Side-chain requirements of a minibinder against a DUF1573 domain-containing protein

The target is a DUF1573 domain-containing protein from the Terrabacteria group, and the sequence used here may be a single domain of it. The binding site runs along one face of a helix, where alanines and leucines lie among polar and charged residues, and extends into the loops at either end.

Target sequence: MKETDLATLQHLASQYLIRHRSVLDVQSKLNESAARVSRALAHAVASCGCVQIRAERQRFPADVGLGDVRGFLSTHLYGELCERCREALEDEIGTTLFYLAAFCYITGLDLDAILRKERDRVSALGVYHLT

The binder is a 94-residue minibinder that meets this site with two helices.

Starting sequence: NDKEEILELMERIEKNREGSKEAFREAIGEIEERIRELEEEERELGGDEEEERREIEAQIAGLKEFKGAVEKMHKKNMEVFKRNMKILEELYNQ

Structure prediction before any mutation:
Amino acid sequence: MKETDLATLQHLASQYLIRHRSVLDVQSKLNESAARVSRALAHAVASCGCVQIRAERQRFPADVGLGDVRGFLSTHLYGELCERCREALEDEIGTTLFYLAAFCYITGLDLDAILRKERDRVSALGVYHLT
Amino acid sequence: NDKEEILELMERIEKNREGSKEAFREAIGEIEERIRELEEEERELGGDEEEERREIEAQIAGLKEFKGAVEKMHKKNMEVFKRNMKILEELYNQ
């Protein structure tokens, strides 16, 4: 993702927070948006059924090398989101991104810079992780 | 005025808390209903349907873990709303 997309979102968030700019409100909205993402996933799994959550043991075929183990590890999520559930999750995740951008604006942080810093940190730690 | 602005913020946070509670109740209700449906399906399986029974049990176990995760997040969210409201109440009473 290029820096201009997140900078643009943060600028848009600043425009929509003209009347009520309290960090307490934005933090509360961010927390509510997390609950709404969870609701959308619960609907996909429990009511729609396009995806399923299954608790299964990790199983490796005897002939799998260490490099191939990652391909056999379960995410516990099976199936593919249908169009409606995908859109619902995308909408709620987008709202979460908006309030993260609003939070960055209010606290004087730069969301693009944060993204780059985290990307660089994760890239460096990629050499330093469990094997 | 300052007190009116504080009251407006308190109202907005209460609305956000109610939205979070509604989303939580809906998620839990859907998960619990699905678990009940799967438990009913499991009871209807014959003795020769062991693979299907295993798949249903894995789904029930996964849903129970998901329910627990949703419950934990809900508790954390309620703590945040409560703390933010307490801050505003203290500011209002200054």

Every structure and every outcome described here is a computational prediction rather than a measurement. Each step makes several replacements in the best design so far, called the parent, and is compared with it. Target residues are identified as such, and all others belong to the binder.

The first step makes L9I/N16H/E57R, and the predicted effect is positive. In helix 1, N16 hydrogen-bonds to target D25 and K29; H16 bonds to target D25 and E32 while still lying against S28 and K29 there. Histidine plausibly suits this acidic patch, although its contribution is not isolated. I9 keeps the contact with target S22, and R57 has no stable partner on the target. This design becomes the parent.

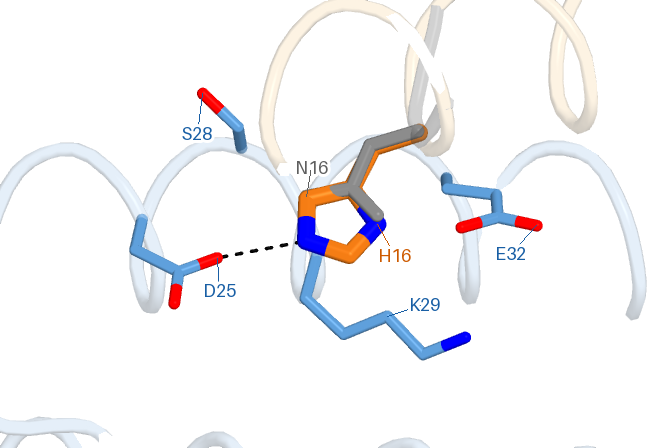
N16H is shown with the old side chain in gray, the new one in orange, and target D25, S28, K29 and E32 in blue. Dashes in these pictures mark polar contacts in a single prediction; some don't hold up in repeat predictions, and the text doesn't count them.

R12K/R34T/N77H ranks far worse. In the parent, R12 forms a salt bridge with target D25, R34 rests on target A46, and N77 hydrogen-bonds to both the backbone and side chain of target N31. The variant cannot be placed reliably on the target, so disruption of these widely spaced contacts is only a likely explanation.

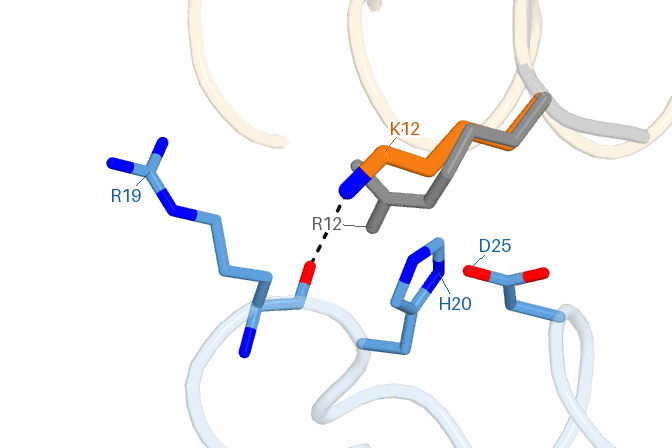
R12K is shown beside target R19, H20 and D25.

With I13T/S20H/I31M, the predicted effect is negative. I13 lies against target L24, D25 and S28, whereas the smaller, polar threonine only grazes the last of these. H20 reaches target A35 as well as E32, and M31 stays on target A42. Lost nonpolar packing at position 13 may outweigh the added contact.

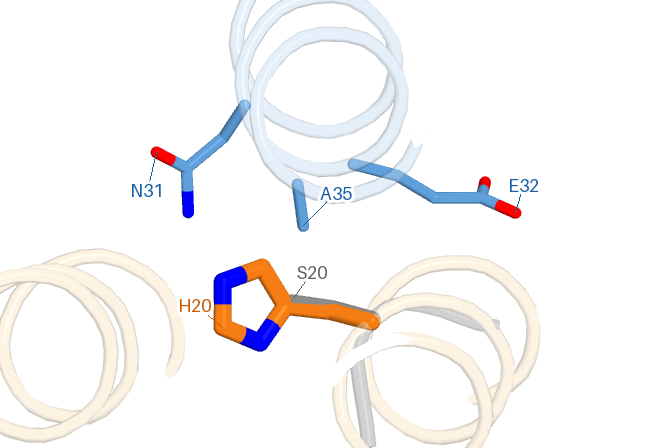
S20H appears with target N31, E32 and A35.

The variant E26W/N77Q/I87L ranks worse than the parent. Tryptophan still lies against target R39 but has no charge to sustain the salt bridge. Q77 keeps the hydrogen bond to the backbone of target N31 and loses the one to its side chain, while L87 makes little contact with target L24. Any of these losses could contribute.

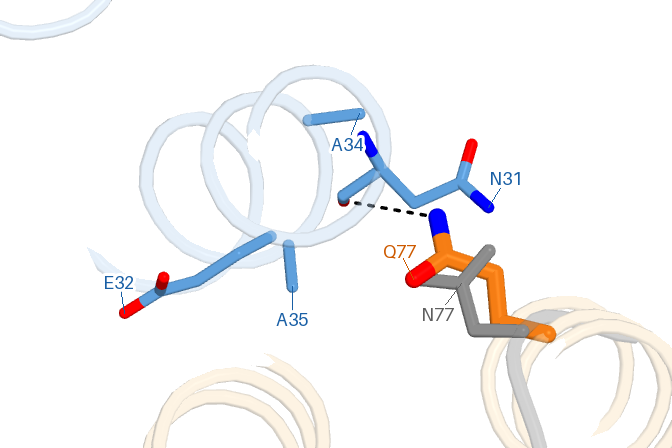
N77Q is drawn with target N31, E32, A34 and A35.

For R34I/F66I, the predicted effect is strongly negative. The parent's F66, in helix 2, covers a hydrophobic patch formed by target L41, A42, V45 and I53, near the contact between R34 and target A46. Shorter, branched isoleucines may fill this region poorly, but no dependable model of the complex emerges to show it.

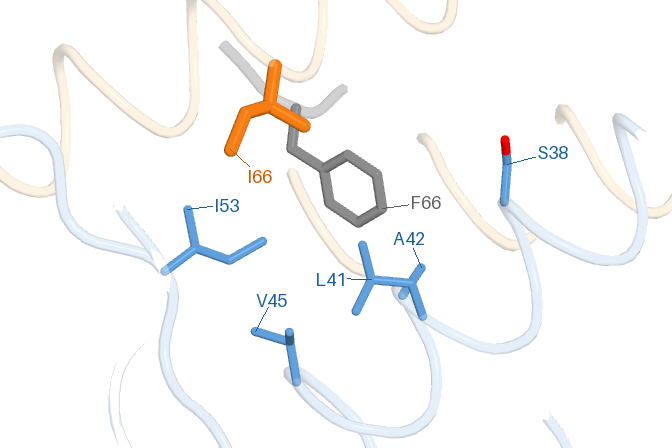
F66I is shown among target S38, L41, A42, V45 and I53.

L63E/V80S ranks far worse, and its placement on the target is uncertain. In the parent, L63 sits at the edge of target V45 and I53, and V80 contacts target Q27 and N31. A carboxylate beside a hydrophobic patch is generally costly, and serine offers less packing surface than valine, so either replacement could be responsible.

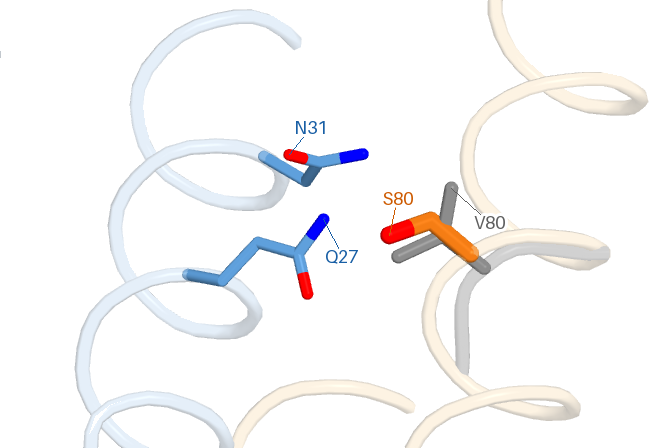
V80S is shown near target Q27 and N31, with the variant superimposed on the parent's pose.

Combining V80T/F81L/N84Y has a strongly negative predicted effect. T80 retains only slight contact with target Q27 and N31, and L81 keeps target S28 but loses N31. Y84 preserves the hydrogen bond to target Q27, without those that N84 makes to target S28 and the L24 backbone. This stretch of helix 2 appears to loosen around target N31.

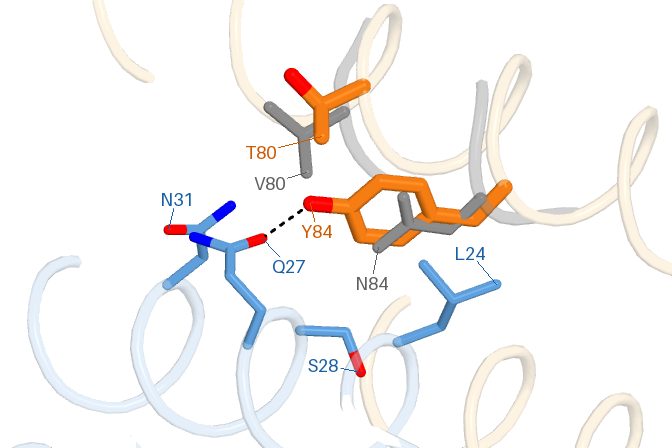
N84Y and V80T appear with target L24, Q27, S28 and N31.

E65Q/I87V leaves the ranking essentially unchanged. Position 65 only brushes target A55 with either side chain, and valine contacts target L24 as isoleucine does. These conservative replacements seem to be tolerated, but the parent is retained.

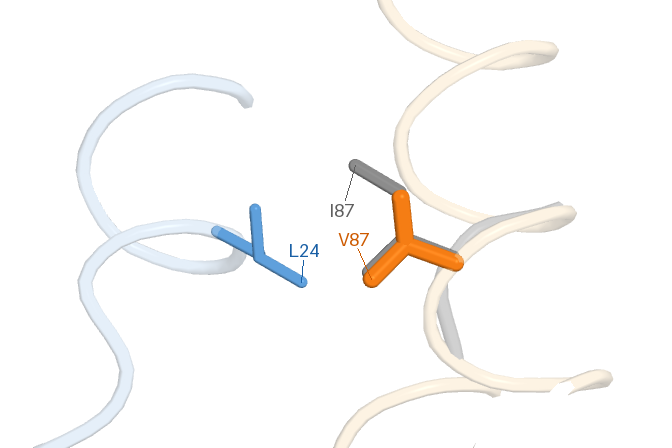
I87V is drawn beside target L24.

With A23Q/A61Q, the design ranks far worse. A23 fits against target A35, R36 and R39, and glutamine loses the last of these despite its greater length. Q61 makes fuller contact with target A55, but E30 loses its hydrogen bond to the backbone of target H43. Larger residues at these close approaches may shift the way the binder sits.

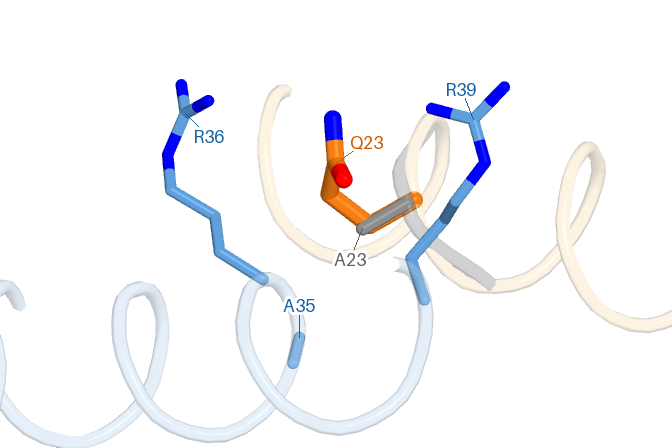
A23Q is shown with target A35, R36 and R39.

The predicted effect of A23I/F66L/M73Q is negative. I23 keeps the alanine's partners, but L66 no longer reaches target L41 or V45. Q73 exchanges methionine's packing against target A34 and A35 for hydrogen bonds to target S38 and the A34 backbone. The new polar contacts apparently do not make up for the other changes.

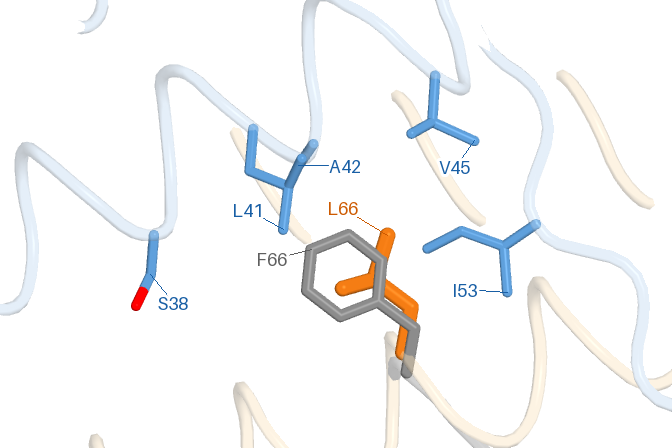
F66L appears among target S38, L41, A42, V45 and I53.

G62E/M73L ranks far worse than the parent. E62 presses against target I53, R54 and A55, while the backbone hydrogen bond between A58 and target A55 disappears, along with the contact of Q59 with target R54. Glycine probably leaves room for this loop to approach helix 2. L73 also has less contact with target A34 and A35, so the cause may be shared.

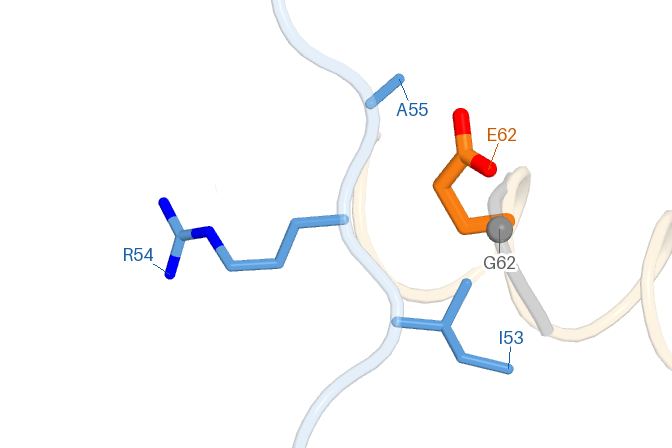
G62E is drawn with target I53, R54 and A55.

For S20A/N84L, the predicted effect is positive. L84 gives up asparagine's hydrogen bonds and instead lies across target L24, Q27 and S28, while A20 touches target E32 more lightly than serine does. Nonpolar packing beside the target leucine may be worth more than hydrogen bonds that compete with water. Both new residues also favor helix formation, and neither is tested alone. The pair is carried forward in the new parent.

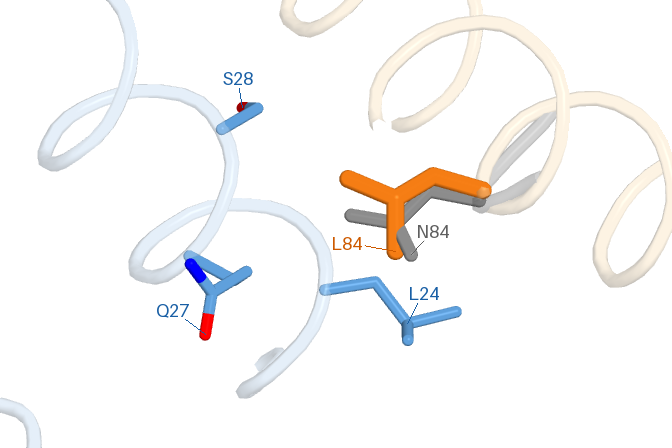
N84L is shown beside target L24, Q27 and S28.

F66L/V70L ranks about the same as this parent. Within the hydrophobic patch, L66 keeps only target I53, while L70 comes just within reach of target S38. The larger residue at 70 might compensate for the smaller one at 66, but the contacts do not explain the tolerance. Neither replacement is kept.

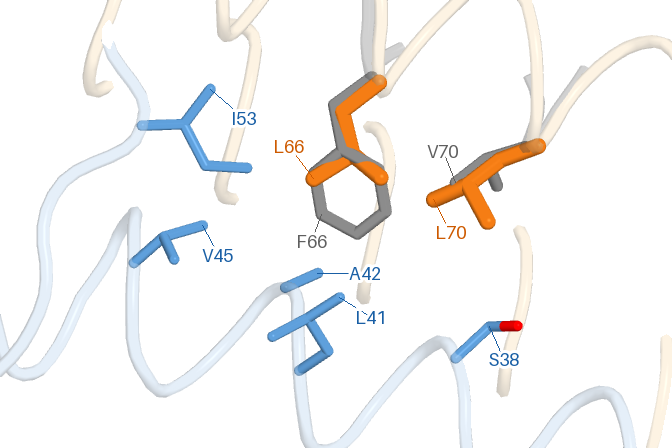
F66L and V70L appear with target S38, L41, A42, V45 and I53.

The step E26D/E30T/L84Y has a negative predicted effect. D26 hydrogen-bonds to target H43 but here forms no salt bridge with target R39. T30 remains in contact without glutamate's hydrogen bonds to target S47 and the H43 backbone, and Y84 loses target S28. Shortening both acidic residues together may weaken this polar region.

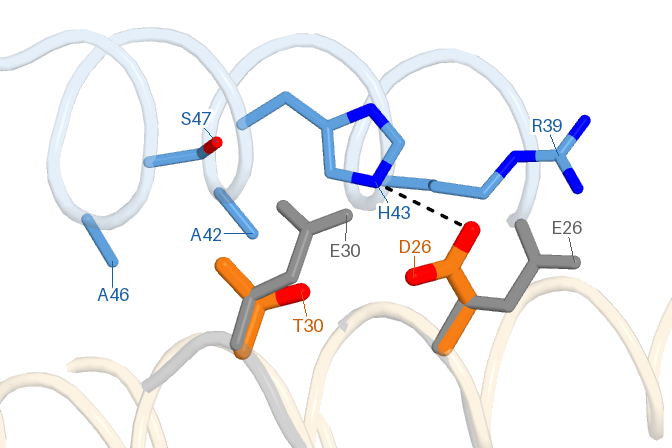
E30T and E26D are drawn with target R39, A42, H43, A46 and S47.

With I13L/H16D/G19T, the design ranks worse. D16 gains a salt bridge with target K29 but puts a negative charge close to target E32, which T19 now also contacts. L13 loses target L24 and scarcely reaches S28. Charge repulsion and poorer packing are both plausible causes, the latter echoing the result with T13.

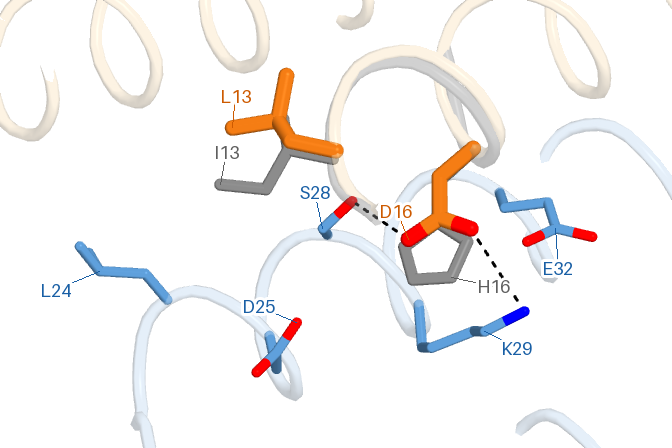
H16D and I13L are shown with target L24, D25, S28, K29 and E32.

R25N/E26D/E65A ranks better. Here D26 preserves the salt bridge with target R39, and the hydrogen bond from E30 moves from the backbone of target H43 to its side chain. Positions 25 and 65 have no persistent target contact before or after, so the interface offers little explanation for the gain. All three replacements pass into the new parent.

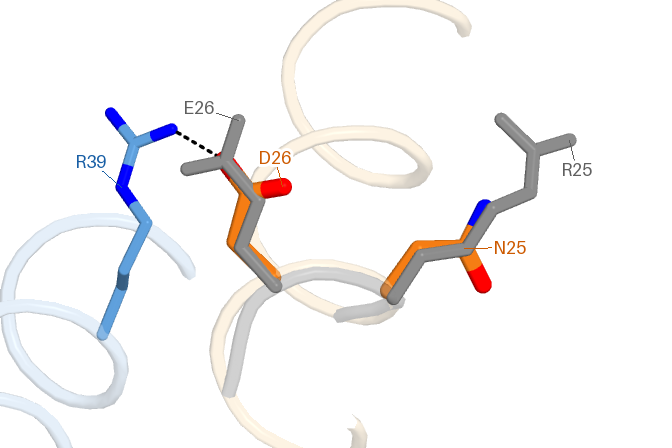
E26D and R25N appear with target R39.

The predicted effect of D26E/F66L is negative. The restored glutamate still pairs with target R39, whereas leucine loses target L41 and V45, and E30 loses its hydrogen bond to target S47. Reduced coverage of the hydrophobic patch may contribute, although the neutral result with F66L/V70L suggests that any cost depends on the accompanying replacements.

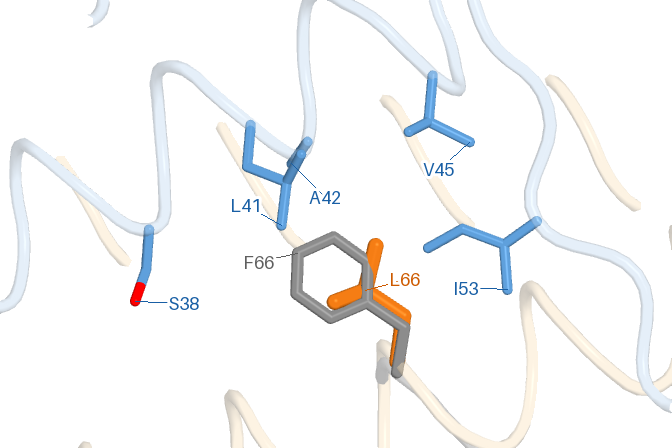
F66L is drawn among target S38, L41, A42, V45 and I53.

D26E/M73F is neutral in its predicted effect. E26 keeps the salt bridge, and phenylalanine covers target A34 and A35 as methionine does. Since D26E is shared with the preceding step, the comparison points toward F66L as the liability there, unless F73 offsets a cost here. The parent stays.

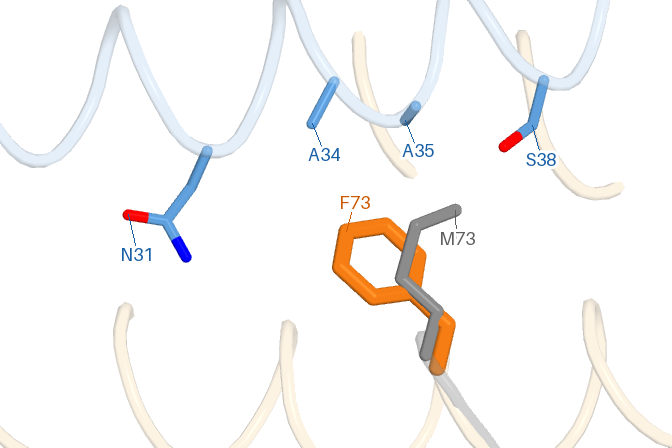
M73F is shown with target N31, A34, A35 and S38.

With E22R/A27G, the ranking is about level with the parent. Position 22 only skirts target R39 with either charge, and G27 has less contact with that arginine than alanine does. Neither contact appears decisive, and the replacements are not adopted.

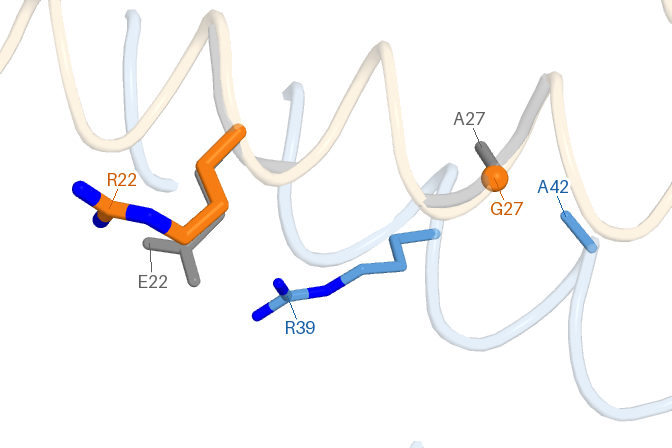
A27G and E22R appear beside target R39 and A42.

The best design overall combines L9I/N16H/E57R, S20A/N84L and R25N/E26D/E65A. It ranks far better than the starting design, and its interface is predicted with confidence.

Final sequence: NDKEEILEIMERIEKHREGAKEAFNDAIGEIEERIRELEEEERELGGDEEEERREIRAQIAGLKAFKGAVEKMHKKNMEVFKRLMKILEELYNQ

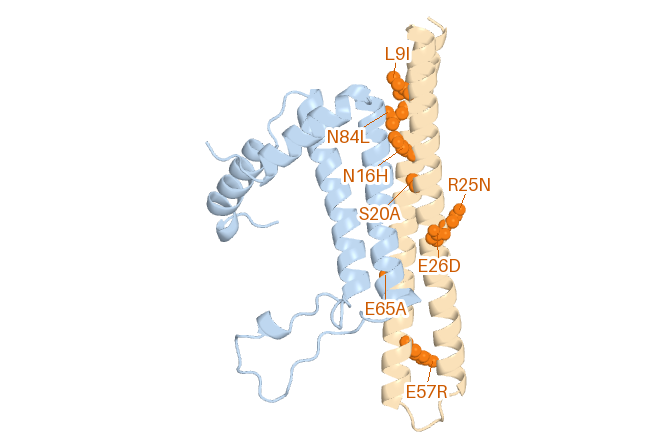
The final complex is shown with the target in pale blue, the binder in pale orange, and side chains that differ from the start as orange spheres.

The predictions favor a binder that combines polar partners for the target helix with closely fitted nonpolar side chains, although the grouped replacements make each assignment an inference. On helix 1, they favor R12 opposite target D25, histidine at 16 among target S28, K29 and E32, an acidic residue at 26 paired with target R39, and E30 bonded to target H43 and S47. Between these, isoleucine at 13 and a small residue at 23 supply the packing.

On helix 2, the favored arrangement has F66 over the hydrophobic patch, methionine or phenylalanine at 73 over target A34 and A35, N77, V80 and F81 around target N31, and leucine at 84 beside target L24. Glycine at 62 appears to let the backbone of A58 pair with target A55. The predictions argue against long side chains at 23 and 62, negative charge at 16 or 63, tyrosine at 84, a polar residue at 80, and exchanging N77 for histidine or glutamine. Smaller side chains at 66 usually fare worse, with leucine tolerated only alongside L70.